# Mutations in a minibinder against DprA-like DNA processing chain A

The target was DprA-like DNA processing chain A from Pseudonocardiaceae.

Target sequence: MLITGSREWTDTTVIRDALASVWHPKTILMSGKNRRGADAMCEGCWKQWGGRVDCYPAQWYVDGEYRPSAGFRRNEEMVQSAVNLGAERCLAFIVDGSPGATHAAELARAKGIWTTFYRATSQREPALSSQPRVPGGLSLAVPY

Its site combined aromatic and proline surfaces (Trp60, Tyr61, Tyr66, Pro68, Phe72, Pro99) with arginines (Arg7, Arg35, Arg36, Arg67, Arg73) and other polar residues, including Ser69, Glu76 and His103.

Starting binder sequence: NNTLIVDGYTLDSKDINELYDYMDRKAKEIMEKAKGRKFSADEMEEKGYKVYKEFIEQFKKRKQ

Modelled complex:
Amino acid sequence: MLITGSREWTDTTVIRDALASVWHPKTILMSGKNRRGADAMCEGCWKQWGGRVDCYPAQWYVDGEYRPSAGFRRNEEMVQSAVNLGAERCLAFIVDGSPGATHAAELARAKGIWTTFYRATSQREPALSSQPRVPGGLSLAVPY
Amino acid sequence: NNTLIVDGYTLDSKDINELYDYMDRKAKEIMEKAKGRKFSADEMEEKGYKVYKEFIEQFKKRKQ
């Protein structure tokens, strides 16, 4: 089964409950191997339960040159591997419609993998304000 | 053959390859603006997202 998700994802309970709903000891978890966020949480949880994780890291530099598309190209390889292995589910954990997680999830869905979307907004409460307003609106803005 | 749906617009395999090529052609400009500084993992993704969004907006205009 495939997971994808935003670096900004923080809710571990949603992750754990989602993974529990699809858990089987022989099911392999496929992940893009981000150092933090949903990928890291999913990998940690699945491994703690004794599950196998297969990682698909992006190659951000080729011959010393930055490759801006590397994450998207890795997503294509990962989704194609999921299709080839007969993956039955994709779980996507998306903060603010982040392009990377959305890209992987949409590719999986277009290939016919049953894909479930979990969505969050990245809201920051400013230290000076507890009003539900915006000033820290990562939920809608580019800034974190 | 992949397809991708963005904001109700469908990109076929050729469109997707054009997207990736567009993003990668921007690499030199991106690195020059950073003055050769090595990017963190987050920066590598965020810089790519900026040029991704540029391509998507141009793609939408071509389909109007």

This 64-residue minibinder met the site mainly through two helices. All structures and binding outcomes described here were predicted by computation, and none was measured. Each design added two mutations to the best binder so far, called the parent, and was compared with it.

## p.Leu4Phe and p.Tyr52Leu

Predicted binding of the p.Leu4Phe/p.Tyr52Leu variant showed a loss relative to the parent. In the binder's first strand, Phe4 kept target His103 but exchanged Leu107 for Phe72. Leu52, in helix 2, still met target Phe72 and Pro99. Elsewhere, binder Tyr20 and Asp21 lost their bonds to target His103 and Arg73, which may have contributed.

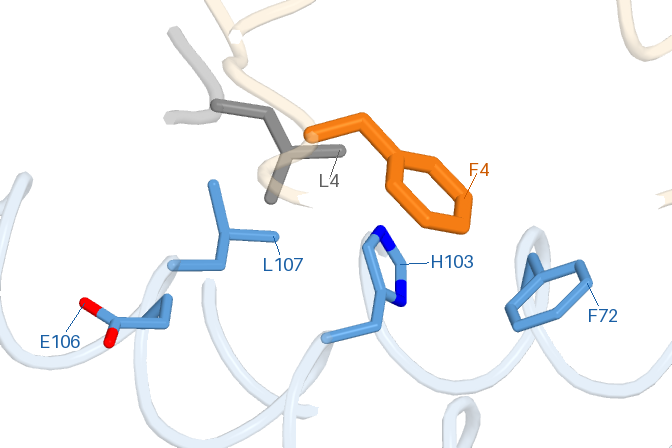
The p.Leu4Phe site, with the old side chain gray, the new one orange, and target Phe72, His103, Glu106 and Leu107 blue. Throughout, dashed lines are the polar contacts of just the one model drawn; some don't hold up in repeat predictions, and the text doesn't count them.

## p.Ala41Glu and p.Glu45Ile

The modelled outcome of p.Ala41Glu with p.Glu45Ile was an improvement in engagement. In helix 2, Ala41 had lacked a steady partner, whereas Glu41 lay against target Arg35 and hydrogen-bonded to its backbone. Ile45 gave up a salt bridge to target Arg7 but stayed against Arg7 and Trp60, where a nonpolar side chain may suit the indole ring. Neither mutation could be credited alone, and both were carried forward in the new parent.

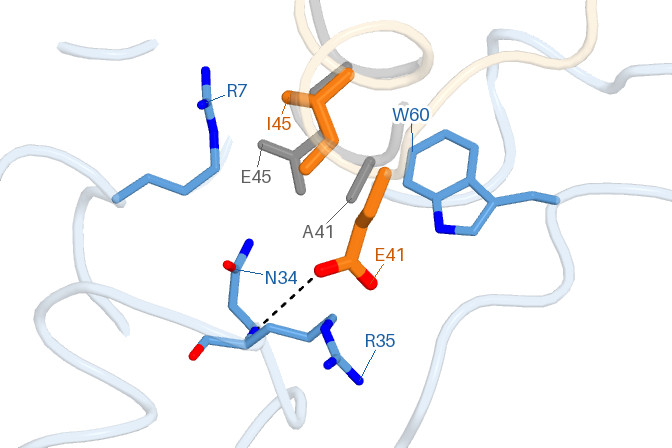
Mutations p.Ala41Glu and p.Glu45Ile with target Arg7, Asn34, Arg35 and Trp60.

## p.Leu4Arg and p.Tyr20Met

Predicted affinity for p.Leu4Arg with p.Tyr20Met was severely compromised. Position 4 moved from target His103 to Glu106. In helix 1, Met20 kept the tyrosine's packing partners but, lacking a hydroxyl, lost the hydrogen bonds to target Glu76 and His103. Binder Asn2 also released target Leu107 and Lys111, suggesting that this end of the interface had loosened.

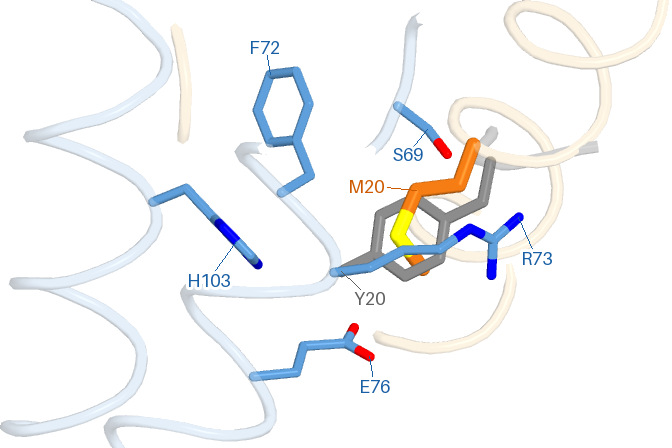
Mutation p.Tyr20Met with target Ser69, Phe72, Arg73, Glu76 and His103.

## p.Asn1Tyr and p.Asp42Thr

The p.Asn1Tyr/p.Asp42Thr variant was predicted to be far less able to bind. The terminal Tyr1 gained a backbone hydrogen bond to target Lys111. In helix 2, Asp42 had formed salt bridges with target Arg7 and Arg36, but neutral Thr42 offered only a hydrogen bond to Arg7. Binder Glu46 also lost its bridge to that arginine, so weaker charge pairing was a plausible cause.

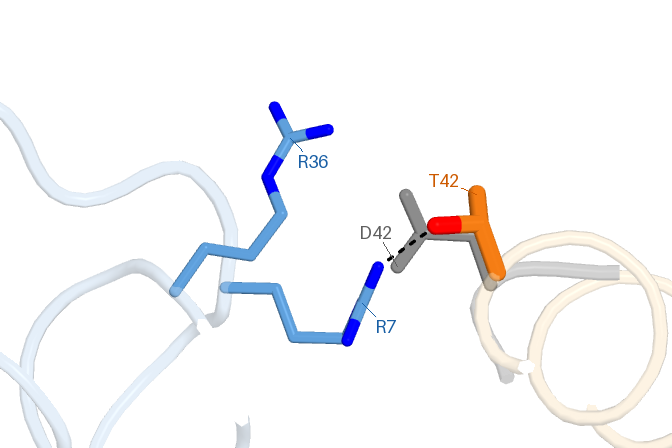
Mutation p.Asp42Thr with target Arg7 and Arg36.

## p.Ala27Ile and p.Glu46Arg

Computed binding for p.Ala27Ile with p.Glu46Arg fell far below the parent's. In helix 1, Ile27 reached target Tyr66 as well as Pro68, but binder Ile30 and Phe39 lost that tyrosine, possibly through crowding. In helix 2, Arg46 removed an acid near target Glu8 but forfeited the salt bridge to target Arg7, which its positive charge would tend to repel.

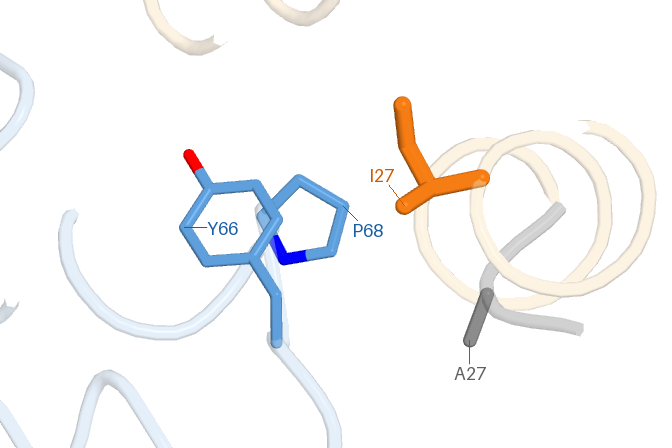
Mutation p.Ala27Ile with target Tyr66 and Pro68.

## p.Lys28Met and p.Asp42Leu

For predicted engagement, p.Lys28Met with p.Asp42Leu was a loss. Position 28, in helix 1, had no stable target contact before or after. Leu42 only grazed target Arg7, both aspartate salt bridges disappeared, and binder Glu46 again lost its own. As with threonine, the result suggested that this basic patch favored an acid at position 42.

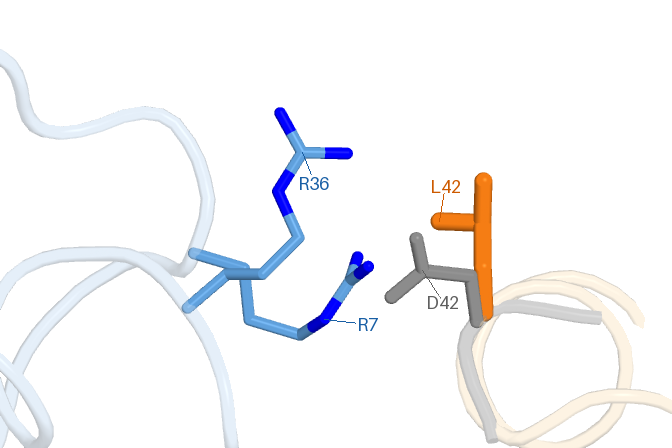
Mutation p.Asp42Leu with target Arg7 and Arg36.

## p.Thr3Glu and p.Met44Phe

Modelled affinity for p.Thr3Glu with p.Met44Phe was compromised. Loop position 3 remained at the fringe of target Leu107 and Ala110. In helix 2, Met44 had nestled among target Trp60, Tyr61 and Tyr66, and the more rigid Phe44 lost Trp60. Binder Phe39 also left target Tyr66, and binder Glu41 lost its hydrogen bond, hinting at a poorer local fit.

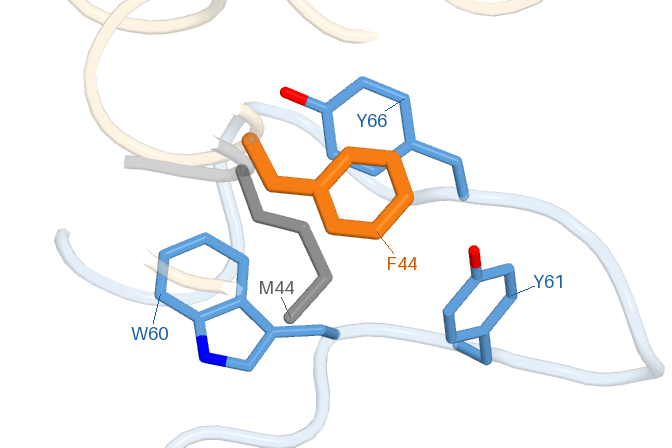
Mutation p.Met44Phe with target Trp60, Tyr61 and Tyr66.

## p.Asp24Ile and p.Ala27Tyr

Together, p.Asp24Ile and p.Ala27Tyr were expected to leave the binder much less able to bind. The variant could not be placed reliably, so its contacts were unknown. In the parent's helix 1, Asp24 had paired with target Arg67 and Arg73 and hydrogen-bonded to Ser69, which an isoleucine side chain cannot do. Tyr27 may also have been too large for alanine's place against target Pro68.

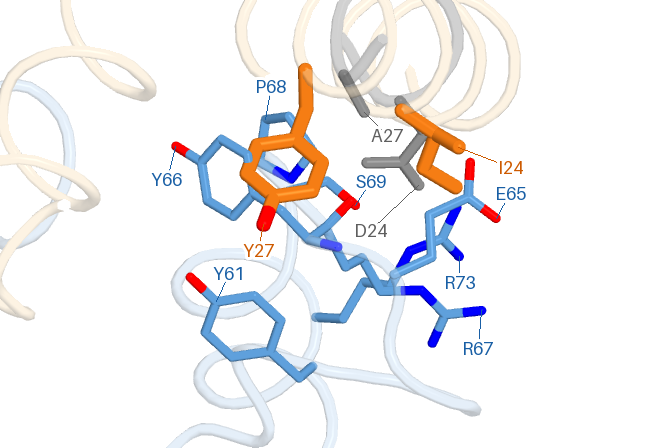
Mutations p.Asp24Ile and p.Ala27Tyr laid onto the parent's pose, with target residues including Tyr66, Arg67, Pro68, Ser69 and Arg73.

## p.Met23Tyr and p.Tyr52Trp

Binding was modelled for p.Met23Tyr with p.Tyr52Trp, and the result was a large loss. Tyr23, in helix 1, kept target Pro68 and Ser69 but lost Phe72, while Trp52 kept target Phe72 but lost Pro99. Binder Asn2, Tyr20 and Asp21 also shed interactions, suggesting that the larger rings fitted poorly around the target's phenylalanine.

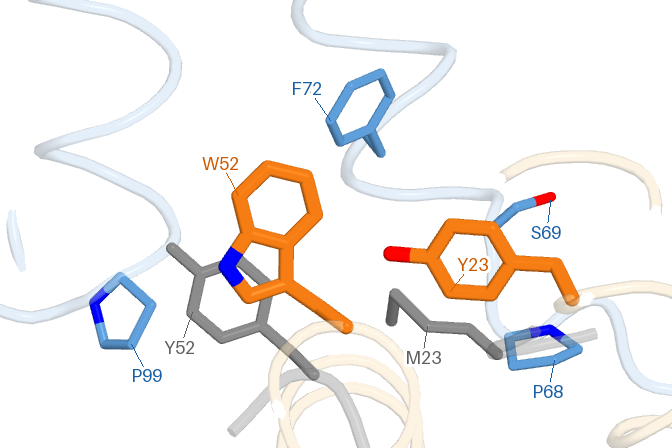
Mutations p.Met23Tyr and p.Tyr52Trp with target Pro68, Ser69, Phe72 and Pro99.

## p.Met44Phe and p.Tyr49Val

The computed outcome of p.Met44Phe with p.Tyr49Val was weaker engagement. This time Phe44 retained methionine's partners, although binder Phe39 again left target Tyr66. Further along helix 2, Tyr49 had covered target Phe72, Pro99 and Gly100 and hydrogen-bonded to the glycine's backbone. Val49, shorter and without a hydroxyl, reached only Pro99.

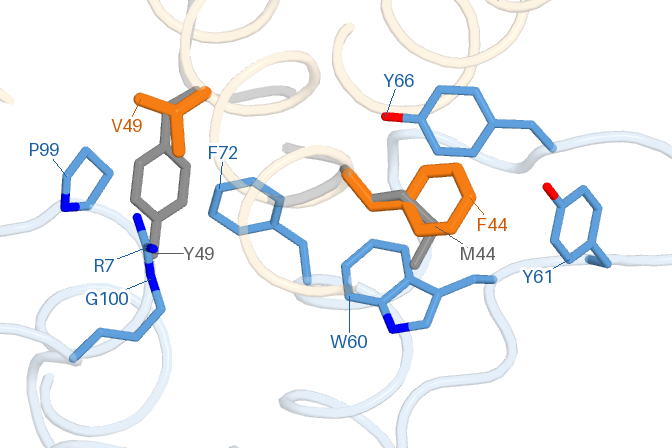
Mutations p.Met44Phe and p.Tyr49Val with target residues including Trp60, Tyr66, Phe72, Pro99 and Gly100.

## p.Asp21Glu and p.Met23Trp

Expected affinity for p.Asp21Glu with p.Met23Trp was reduced. In helix 1, Glu21 kept its charge yet lost the salt bridge to target Arg73. Trp23 retained methionine's partners, but hydrogen bonds from binder Tyr20 and Asp24 to target His103 and Ser69 disappeared. The extra length or bulk may have shifted the helix.

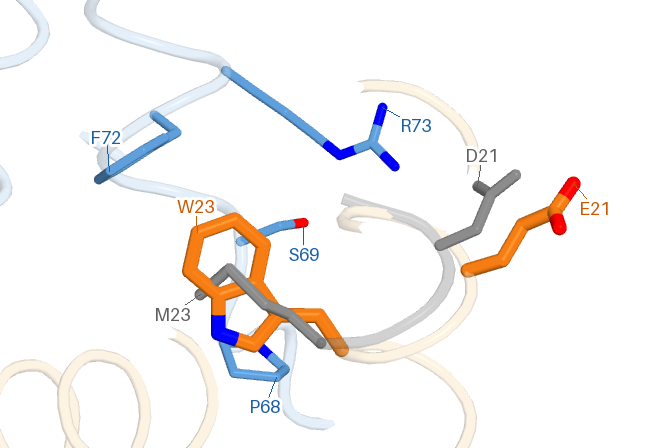
Mutations p.Asp21Glu and p.Met23Trp with target Pro68, Ser69, Phe72 and Arg73.

## p.Leu4Asn and p.Asp24Leu

The p.Leu4Asn/p.Asp24Leu variant was predicted to bind far less well, and no dependable arrangement of the complex emerged. Polar Asn4 replaced a leucine that had rested on target His103. Leu24 removed the carboxylate serving target Arg67, Ser69 and Arg73. The resemblance to the Ile24 design implicated that carboxylate, though neither design isolated it.

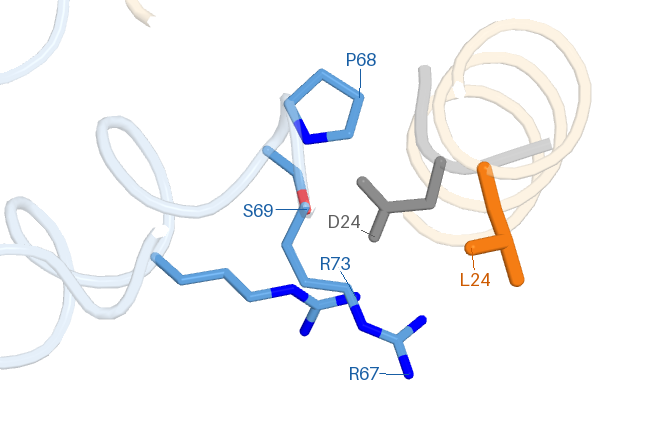
Mutation p.Asp24Leu with target Arg67, Pro68, Ser69 and Arg73.

## p.Glu41Asp and p.Lys47Trp

Predicted binding for p.Glu41Asp with p.Lys47Trp showed a large loss relative to the parent. The shorter Asp41 formed a salt bridge with target Arg35 in place of glutamate's packing and hydrogen bond. Position 47, also in helix 2, only brushed target Tyr66 with either side chain, and binder Asp21 lost its bridge to target Arg73. Reach may have mattered more than charge at position 41, but the tryptophan could also have been responsible.

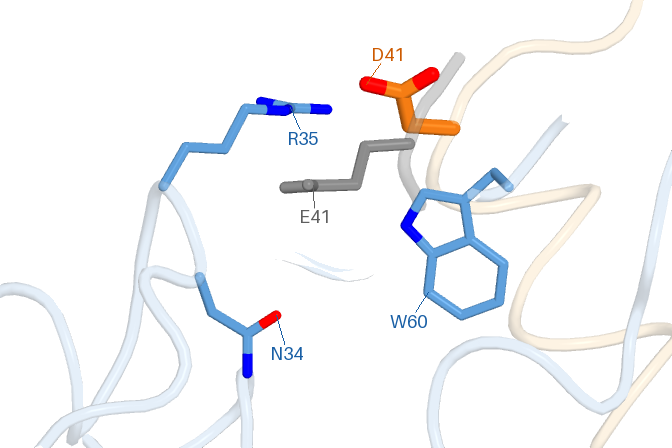
Mutation p.Glu41Asp with target Asn34, Arg35 and Trp60.

## p.Lys47Tyr and p.Tyr52Ile

The outcome of p.Lys47Tyr with p.Tyr52Ile was a steep drop in modelled engagement. Tyr47 remained marginal to target Tyr66, while Ile52 kept target Phe72 but lost Pro99. Binder Asn2 switched its hydrogen bonding from target Lys111 to Glu76 and His103. As in the earlier designs replacing Tyr52, binder Tyr20 and Asp21 lost bonds to target His103 and Arg73, suggesting that Tyr52 helped seat helix 1.

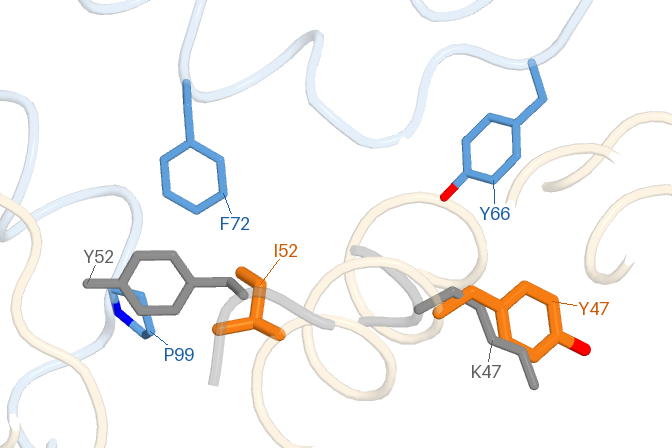
Mutations p.Lys47Tyr and p.Tyr52Ile with target Tyr66, Phe72 and Pro99.

## p.Met23Arg and p.Lys53Arg

Computed affinity for p.Met23Arg with p.Lys53Arg was badly compromised, and the binder's placement was uncertain. In the parent, Lys53 of helix 2 had scarcely reached target Pro99, whereas Met23 had lain against target Pro68, Ser69 and Phe72. Introducing a charge into that largely nonpolar contact was the likelier cause.

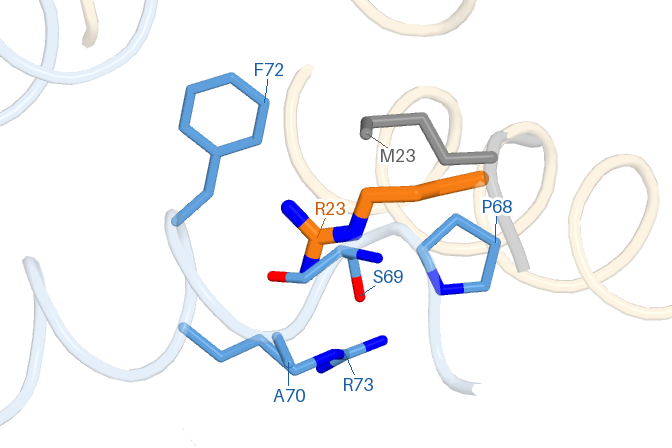
Mutation p.Met23Arg laid onto the parent's pose, with target Pro68, Ser69, Ala70, Phe72 and Arg73.

## p.Ile5Asp and p.Ile30Val

The p.Ile5Asp/p.Ile30Val variant was expected to be less able to bind. In the strand, Ile5 had only skimmed target Glu106. Asp5 gained a salt bridge to target Arg109 but placed a like charge beside that glutamate. The smaller Val30, in helix 1, still met target Tyr66. Repulsion may have outweighed the new bridge, but the contacts did not settle the cause.

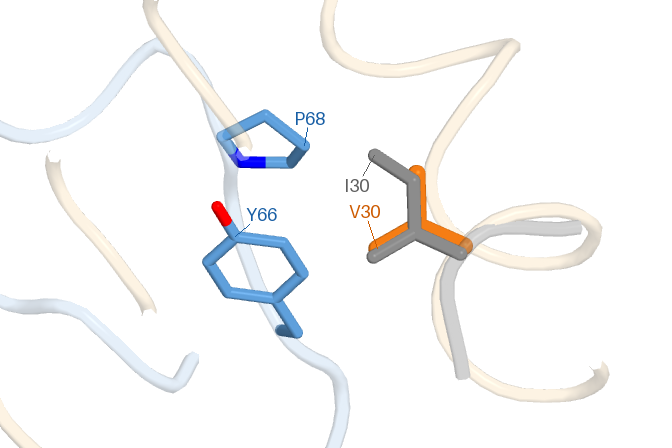
Mutation p.Ile30Val with target Tyr66 and Pro68.

## p.Ala27Ile and p.Met44Trp

Modelled binding for p.Ala27Ile with p.Met44Trp was far below the parent's, with no trustworthy bound structure. Ala27 had sat against target Pro68, and Met44 against target Trp60, Tyr61 and Tyr66. Enlarging both probably overfilled this region, consistent with the earlier designs that added bulk at either position.

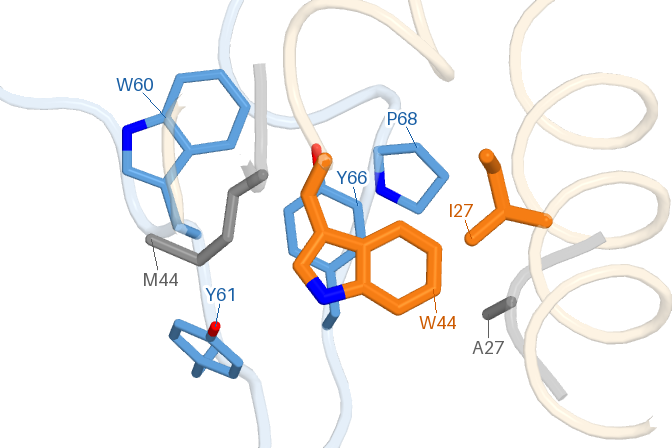
Mutations p.Ala27Ile and p.Met44Trp with target Trp60, Tyr61, Tyr66 and Pro68.

## p.Phe39Leu and p.Glu46Asp

The predicted outcome of p.Phe39Leu with p.Glu46Asp was improved engagement. Leu39, in the loop between the helices, preserved the contact with target Tyr66, although binder Gly48 lost its backbone hydrogen bond to that residue. The shorter Asp46 gave up packing against target Arg7 but kept the salt bridge and no longer lay close to target Glu8. Reduced repulsion was a plausible benefit, although the mutations were not separated. Both were carried forward.

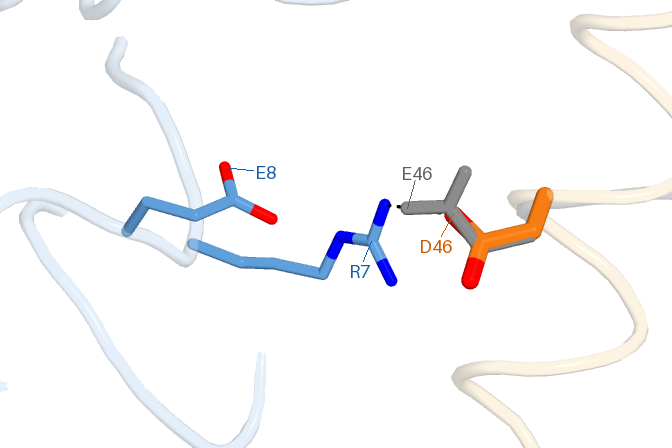
Mutation p.Glu46Asp with target Arg7 and Glu8.

## The final design: p.Phe39Leu, p.Ala41Glu, p.Glu45Ile and p.Glu46Asp

The best design overall combined these four mutations. It was predicted to bind far better than the starting binder, and its interface was modelled with confidence.

Final binder sequence: NNTLIVDGYTLDSKDINELYDYMDRKAKEIMEKAKGRKLSEDEMIDKGYKVYKEFIEQFKKRKQ

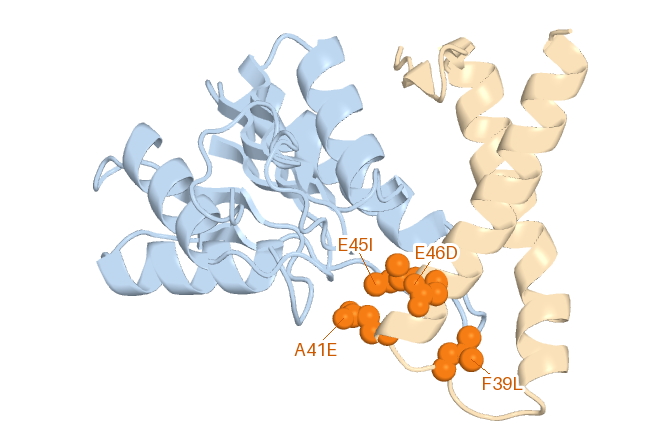
The final complex, with the target pale blue, the binder pale orange, and side chains differing from the start as orange spheres.

## What the predictions favored

Because mutations came in pairs, preferences at single positions remained inferences. The predictions favored acids of suitable length opposite the target's arginines: binder Asp21 at Arg73, Asp24 at Arg67 and Arg73, Glu41 at Arg35, Asp42 at Arg7 and Arg36, and Asp46 at Arg7.

Against the target's aromatic and proline surfaces, they favored flexible methionines at binder positions 23 and 44, a small alanine at 27, and aliphatic side chains at 4, 30, 39 and 45. Tyrosines at binder positions 20, 49 and 52 surrounded target Phe72, with the first two also supplying hydrogen bonds.

The predictions disfavored designs that removed the acid at binder position 24 or 42, placed a positive charge at 23 or 46, added bulk at 23, 27 or 44, or replaced those tyrosines. They also suggested keeping binder acids clear of target Glu8 and Glu106.